The target was a DUF7000 domain-containing protein from Bacillota.

Target sequence: MGSLNQQIQVYKKQLDQGDIRKAYQGIIGYMMKLRNYFARKYPEYRLAGSIYQGYMDMTFFSLTNEYLREKKLKIAIVFLHESLQFEVWLSANNKIIQKKYWNIFQSKDWTYYSISSMEKGVDSILSYVLTANPDFDDLDSLTEEIESGTFQFIEDVQNFLEINKFD

Its binding site combined a strand surface, including M58, F60, K74, A76, W89 and S91, with flanking loops. One stretch ran from R46 to Y55, while N93, N94, K95 and D123 formed a polar rim. The binder was an 87-residue helical minibinder.

Starting design: SLEDELAYVRDGVQLSFRAFFAVEDLYDAYREYGGHPAIDARDLERRIRAIVRLVLAGDTDETEALRDALMDEIERLVDEAERRRRR

Computed backbone of the complex, before any changes:
């Protein structure tokens, strides 16, 4: 691994080319538009007021509805910069709630989506890759794919939790 | 201001996924309850600043514990005050 000065020179070289600036601006701008699209189309969902833009690690926003909020759960739509993938996550408001629902999914016949590990630093209970090859040159198709996968994910989670009620 | 401090941490500091939502909760709580008659504003600010120090130190578990305790106390105080008003 090079020195910080060497890394900054690599950074400058990429900025001089122009493409990395445009790509980053395009990704962040799209995430903001996507958040706003969900906020307008789905008024029964509560969205956080802003996105987490990040530092080239991940960019995300969250949504919840009354059913999930009462359970202290939320949905996050996450862009992972290293893999260039969109994912949807089920997450909890704290570690105790995360463990509670992780146990439910782990102990029951859940086969729909990946159950995350309970390792330190793992923030999701469940995860699903919405698209591994997003086409940023066709944003309408990308948004339809993300929207369809997200709400199917939400529906499957809510149906499973209803069938397997633990109060 | 505390509002400016919270916005800076939310937007200008690299945070874990869980720490980000803790900071959002603190920001929202301050905005909603900082002027609420059931809430001691100075105590609220003091407690939020203590939690922000944990956020910046990277202690996510303690951050969440103190955020949850603060939110539970705010809810209790507001609910009690609202019941008194309706009587």
């Amino acid at each position: 691994m090079g020195s910080l000065n060497q890394q900054i020179q690599v950074y400058k070289k990429q900025l001089d080319q122009g493409d990395i600036r445009k790509a980053y601006q395009g990704i962040i701008g799209y995430m903001m538009k996507l958040r706003n699209y969900f906020a307008r189309k789905y008024p029964e969902y509560r969205l956080a007021g802003s996105i987490y833009q990040g530092y080239m690690d991940m960019t995300f926003f969250s949504l919840t509805n009354e059913y999930l909020r009462e359970k202290k759960l939320k949905i996050a739509i996450v862009f992972l910069h290293e893999s260039l993938q969109f994912e949807v996550w089920l997450s909890a408001n704290n570690k105790i709630i995360q463990k509670k629902y992780w146990n439910i999914f782990q102990s029951k016949d859940w086969t729909y989506y990946s159950i995350s590990s309970m390792e330190k630093g793992v923030d999701s209970i469940l995860s699903y890759v919405l698209t591994a090859n997003p086409d940023f040159d066709d944003l309408d198709s990308l948004t339809e794919e993300i929207e369809s996968g997200t709400f199917q994910f939400i529906e499957d989670v809510q149906n499973f939790l209803e069938i397997n009620k633990f109060d | 201001s505390l509002e400016d401090e919270l916005a800076y941490v939310r937007d200008g500091v690299q945070l874990s996924f869980r720490a980000f939502f803790a900071v959002e909760d603190l920001y929202d709580a301050y905005r909603e309850y900082g002027g609420h008659p059931a809430i001691d504003a100075r105590d609220l600010e003091r407690r939020i600043r203590a939690i922000v120090r944990l956020v910046l130190a990277g202690d996510t578990d303690e951050t969440e514990a103190l955020r949850d305790a603060l939110m539970d106390e705010i809810e209790r105080l507001v609910d009690e005050a609202e019941r008194r008003r309706r009587r």

All structures here were modelled, and every effect on binding is a computed estimate that no experiment has checked. Mutations always refer to the binder. Each mutant was made from the running best, initially the starting design, and compared with it.

The first mutant combined Q14G and L15M in the loop after helix 1. Q14 had packed on target Y55 and hydrogen-bonded to D57, while the L15 backbone bonded to target Y52. Predicted binding was much weaker. No reliable pose emerged, so new contacts could not be read. Glycine may have loosened the loop, although methionine could share the blame.

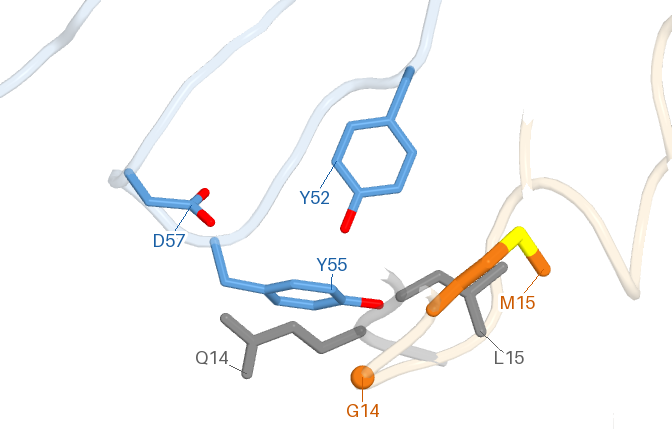
Q14G and L15M near target Y52, Y55 and D57, with old side chains in gray, new ones in orange and target residues in blue. These views use one predicted model apiece and draw its polar contacts as dashes; a bond that most other predictions lack is treated as absent in the text.

Q14F came with R18D. Besides Q14's contacts with target Y55 and D57, this altered a helix 2 arginine that grazed target K95 and D123. The pair was predicted to destabilize the complex severely. The model could not place the binder with confidence. Phenylalanine cannot make glutamine's hydrogen bond, and aspartate might be repelled by target D123.

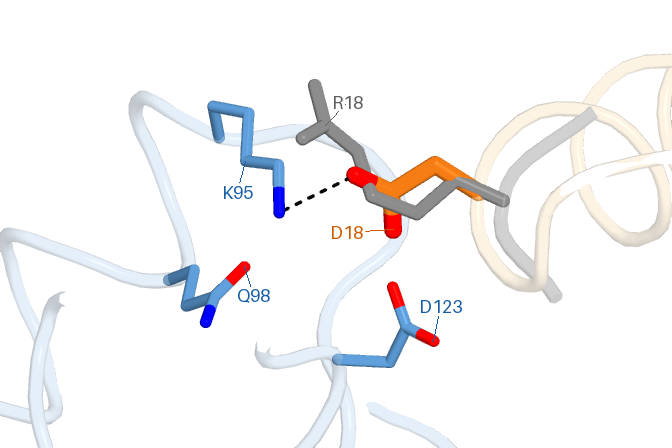
R18D beside target K95, Q98 and D123.

In helix 4, D61W and E64N replaced an aspartate salt-bridged to target K95 and a glutamate resting on target N94. By the model, this mutant was far less likely to bind. Its pose was uncertain, but removing two acids near a lysine plausibly cost electrostatic attraction.

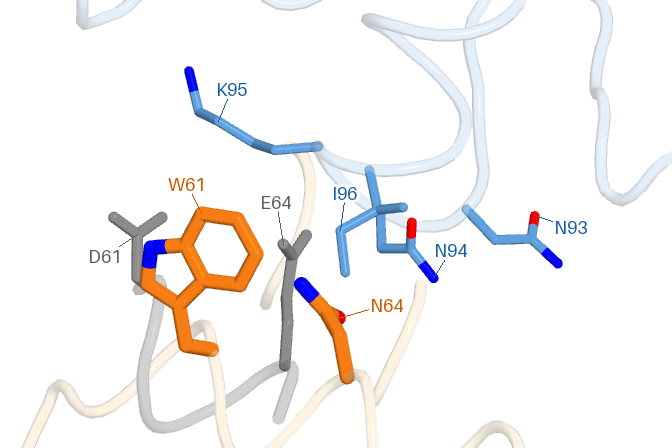
D61W and E64N near target N93, N94, K95 and I96.

F20P and D68K changed a helix 2 ring that lay against target Y52 and F60 and a helix 4 acid that hydrogen-bonded to target N94. A large reduction in affinity was expected. Again there was no dependable pose. Proline disrupts helices and offers little of a ring's packing surface, while lysine brought positive charge toward an already basic part of the target.

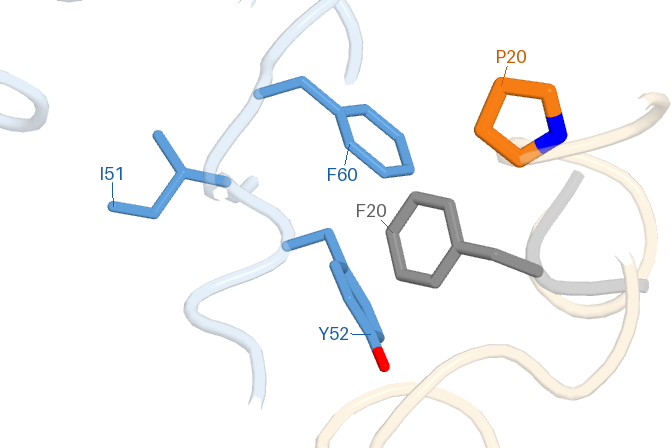
F20P, overlaid on the earlier design's pose, with target I51, Y52 and F60.

The next mutant carried E24D and E32R, both in helix 2. E24 had only brushed target A48 and S50, and E32 had no consistent partner. The modelled interface improved, making this the running best. D24 packed on target A48 and hydrogen-bonded to the G49 backbone, and R32 lay against target R46 despite their like charges. Binder R10 and D11 gained hydrogen bonds to target S50, while the binder's hydrogen bonds from positions 12–14 to target Y55 and D57 disappeared. The shorter acid may have let the binder settle against this loop, though neither mutation was tested alone.

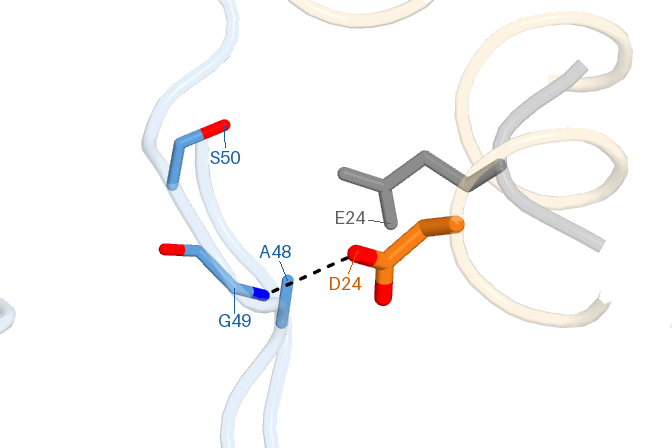
E24D beside target A48, G49 and S50.

R18Y and R67I replaced two arginines. R18 by now packed on target N94 and K95, hydrogen-bonded to Q98 and formed a salt bridge with D123; R67, in helix 4, bonded to the target N93 backbone. Predicted binding weakened sharply. Y18 kept the packing and the Q98 bond but lost the salt bridge, and I67 made no lasting contact. The polar rim apparently needed more than bulk.

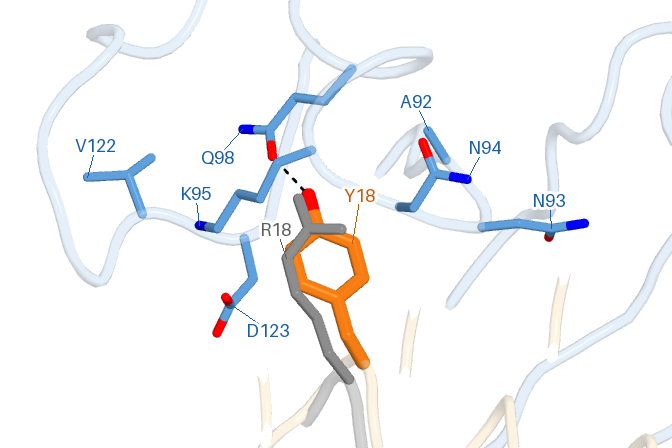
R18Y among target N93, N94, K95, Q98 and D123.

R10L was paired with F20H. R10, in helix 1, had packed on target G49 and bonded to S50, and F20 had contacted target I51, Y52 and F60. The modelled interface deteriorated badly. L10 hardly reached S50, binder D11 lost its bond there too, and H20 no longer touched I51. A polar anchor had become greasy and a greasy one more polar, and either could have mattered.

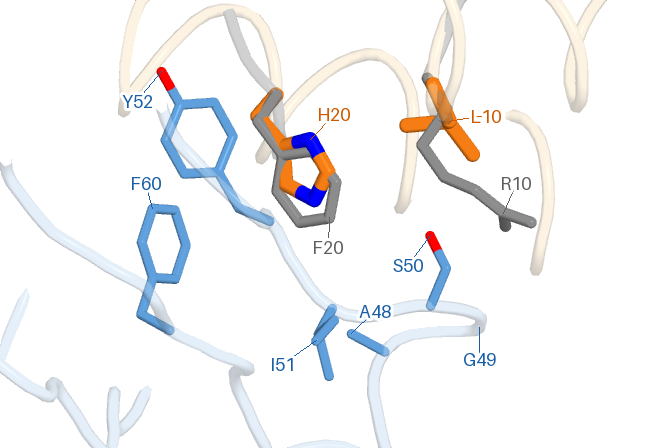
R10L and F20H with target G49, S50, I51, Y52 and F60.

F21L and R53A changed a helix 2 ring that packed on target F60, F61, S62 and K74, and a helix 3 arginine with no regular target contact. This pair was predicted to stabilize the complex and was carried forward. L21 packed only on K74, and A53 stayed clear of the target. Those contacts did not explain the gain; leucine might have eased crowding, or alanine might have favored the binder's own helix.

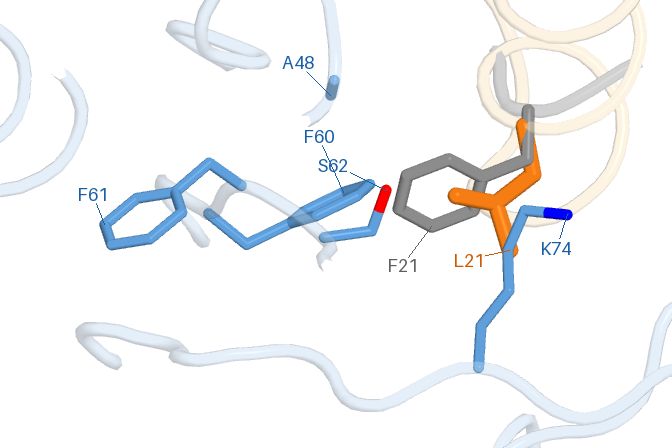
F21L near target F60, F61, S62 and K74.

F17L was then combined with L21F. In helix 2, F17 had nestled among target M58, F60, A76, W89, S91 and D123, while L21 rested on target K74. The mutant was less likely to bind, by the model. L17 lost M58, A76 and S91, whereas the restored F21 touched S62, K74 and S91. The salt bridge to target R46 also passed from binder D28 to D24 and D25. Leucine probably underfilled the pocket, though the reversion may have contributed.

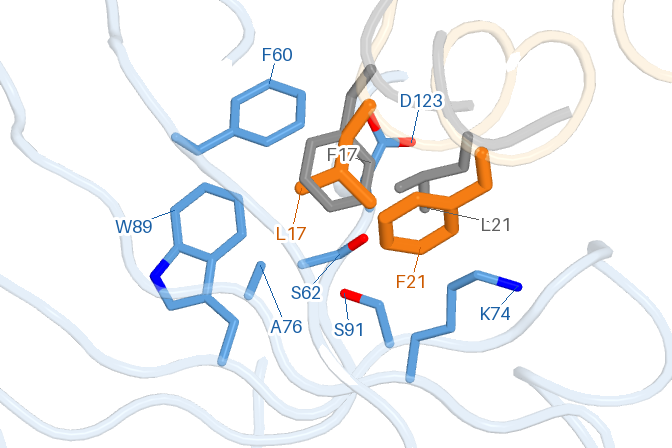
F17L and L21F with target F60, S62, K74, A76, W89 and S91.

F20Y and D24E added a hydroxyl to the ring touching target I51, Y52 and F60, and lengthened the acid engaging target A48 and G49. Affinity was expected to fall. Y20 hydrogen-bonded to the backbone of I51 and Y52, and E24 kept aspartate's contacts, but binder R10 and D11 let go of target G49 and S50. The longer side chains may have disturbed the fit along that loop.

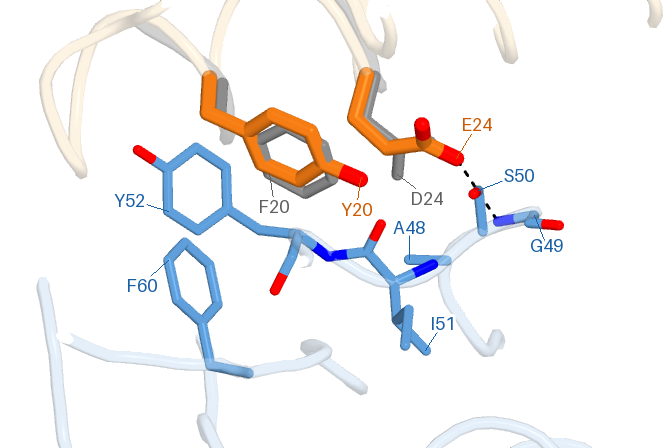
F20Y and D24E along target A48 through Y52 and F60.

Next came L15I and F17Y, at the residue whose backbone bonded to target Y52 and the ring in the pocket lined by target F60 and W89. Predicted binding was essentially unchanged, so the running best stayed. I15 preserved the backbone bond, and Y17 kept all of phenylalanine's packing while adding a hydrogen bond to target S91. That bond may merely have repaid the cost of taking a hydroxyl out of water.

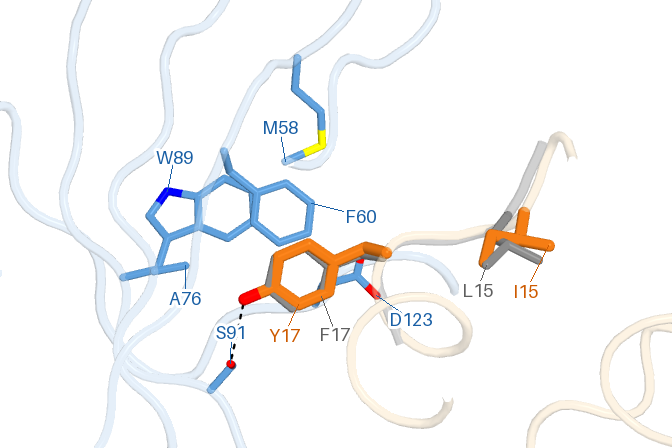
L15I and F17Y, with target M58, F60, A76, W89, S91 and D123 drawn.

D11N and D24M neutralized two acids, which had hydrogen-bonded to target S50 and the target G49 backbone, respectively. They were predicted to destabilize the complex. N11 only skimmed target Q53 and Y55, and M24 packed on G49 and S50 without a hydrogen bond. Binder D28 took over the G49 bond but left target R46, and binder R10 lost its S50 bond. Packing seemed a poor substitute for this polar network.

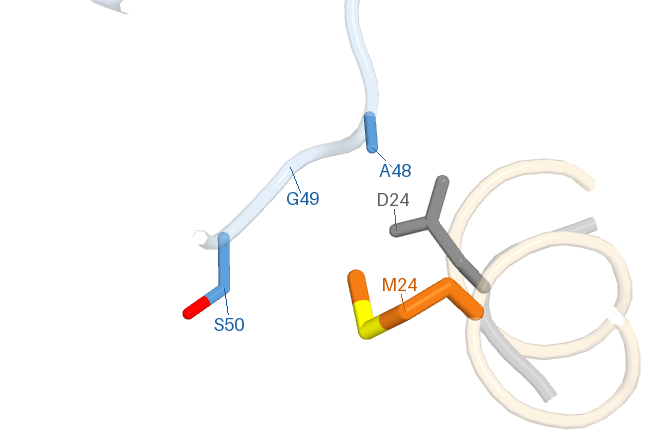
D24M beside target A48, G49 and S50.

A7I and G12H enlarged two helix 1 residues that had no steady contact with the target. The modelled interface neither improved nor deteriorated appreciably, and the mutations were not kept. Neither new side chain engaged the target, which probably explained the tolerance.

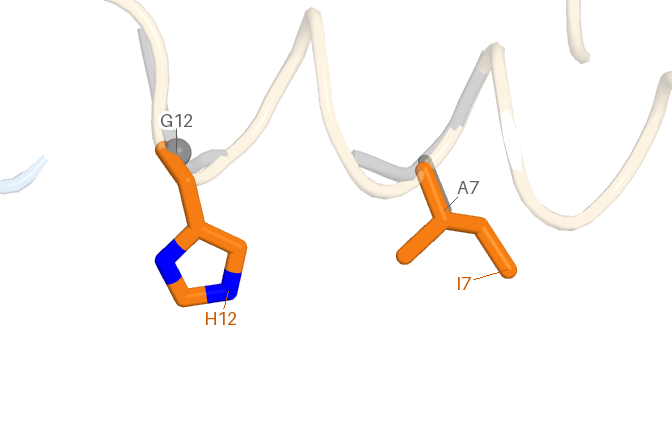
A7I and G12H, with no target residue near enough to draw.

R10F and Q14M replaced the arginine holding target G49 and S50 and the glutamine lying on target Y55. The pair was expected to reduce affinity greatly. M14 still packed on Y55 and F10 touched S50, but both binder hydrogen bonds to S50 vanished, and binder F17 lost target M58. As with leucine, a nonpolar residue at position 10 may have left the loop unsecured.

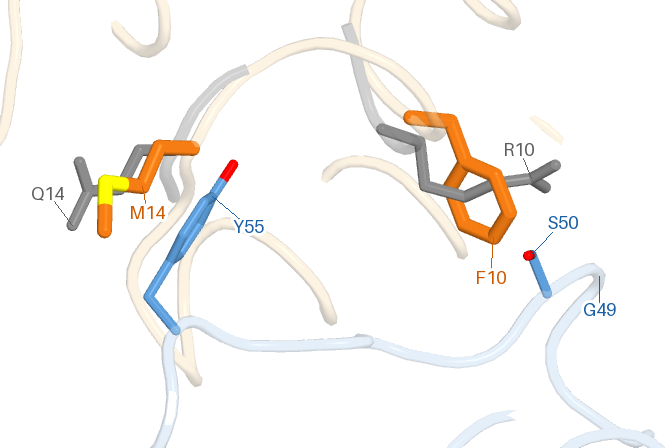
R10F and Q14M near target G49, S50 and Y55.

F17W and D24E enlarged the pocket ring and the acid beside target A48 and G49. Predicted binding became far weaker. W17 kept most of the pocket contacts but lost target A76; E24 held its partners, while binder R10 again came off G49. Tryptophan may have been too broad to seat fully, although glutamate was also suspect.

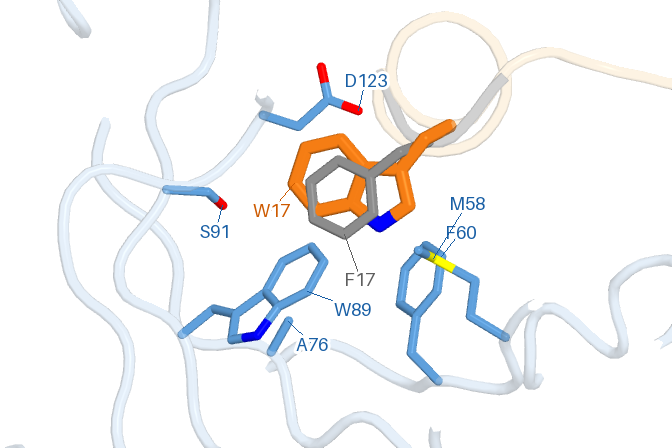
F17W among target M58, F60, A76, W89, S91 and D123.

F17L appeared again, now with E64A, shrinking both the pocket ring and the glutamate on target N94. The model rated this mutant much less likely to bind. L17 once more missed target M58, A76 and S91, despite a new backbone bond to D123. A64 still touched N94, but binder D61 lost its salt bridge to target K95. A loosely filled pocket and a weakened rim may have compounded each other.

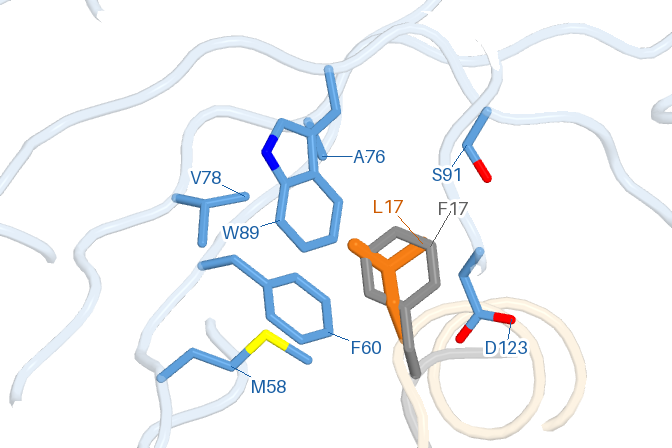
F17L with target M58, F60, A76, W89, S91 and D123.

A65L and E75D, both in helix 4, changed an alanine with no stable target contact and a glutamate salt-bridged to target R69. These were expected to enhance affinity, and the mutant became the running best. L65 packed on target N94 and D75 kept the salt bridge. Binder E64 and D68 gained contacts with target N93, and binder L21 reached target F60. Leucine may have filled a gap at the rim, though its share could not be separated from aspartate's.

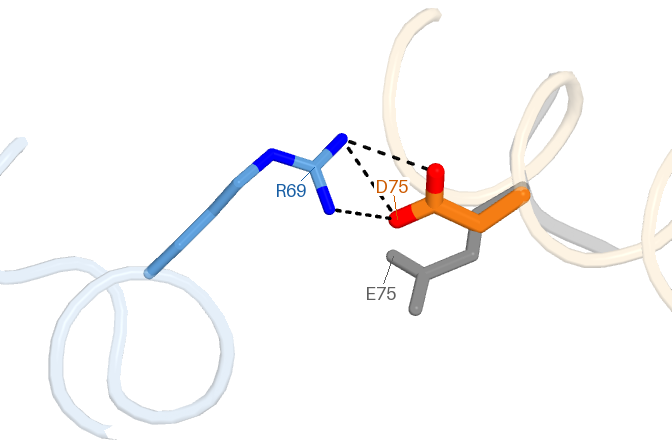
E75D beside target R69.

That mutant was the best overall, with a confidently modelled interface and far stronger predicted binding than the start. It carried F21L, E24D, E32R, R53A, A65L and E75D.

Final design: SLEDELAYVRDGVQLSFRAFLAVDDLYDAYRRYGGHPAIDARDLERRIRAIVALVLAGDTDETELLRDALMDEIDRLVDEAERRRRR

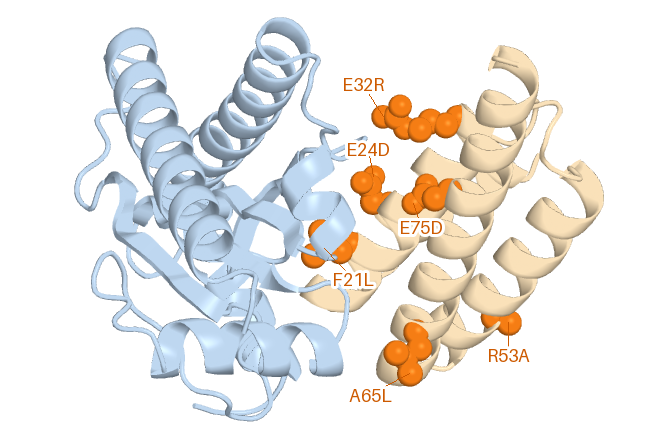
The final complex, with the target in pale blue, the binder in pale orange and side chains differing from the start as orange spheres.

Since mutations always came in pairs, the preferences at single positions remained inferences. The predictions favored a hydrophobic center: phenylalanine or tyrosine at binder position 17 in the target's F60 and W89 pocket, phenylalanine at 20 against target I51 and Y52, and leucine at 21. Around it they favored polar anchors, with binder R10, D11 and the short acid D24 holding the target's A48–S50 loop, Q14 on target Y55, and R18 pairing with target D123. Binder acids at 25, 28, 61, 72 and 75 matched target K74, R46, K95, K72 and R69, respectively, while binder E64, L65, R67 and D68 covered target N93 and N94. The predictions argued against leucine or tryptophan at 17, proline or more polar rings at 20, longer side chains at 24, and trading the charged anchors for nonpolar or oppositely charged residues.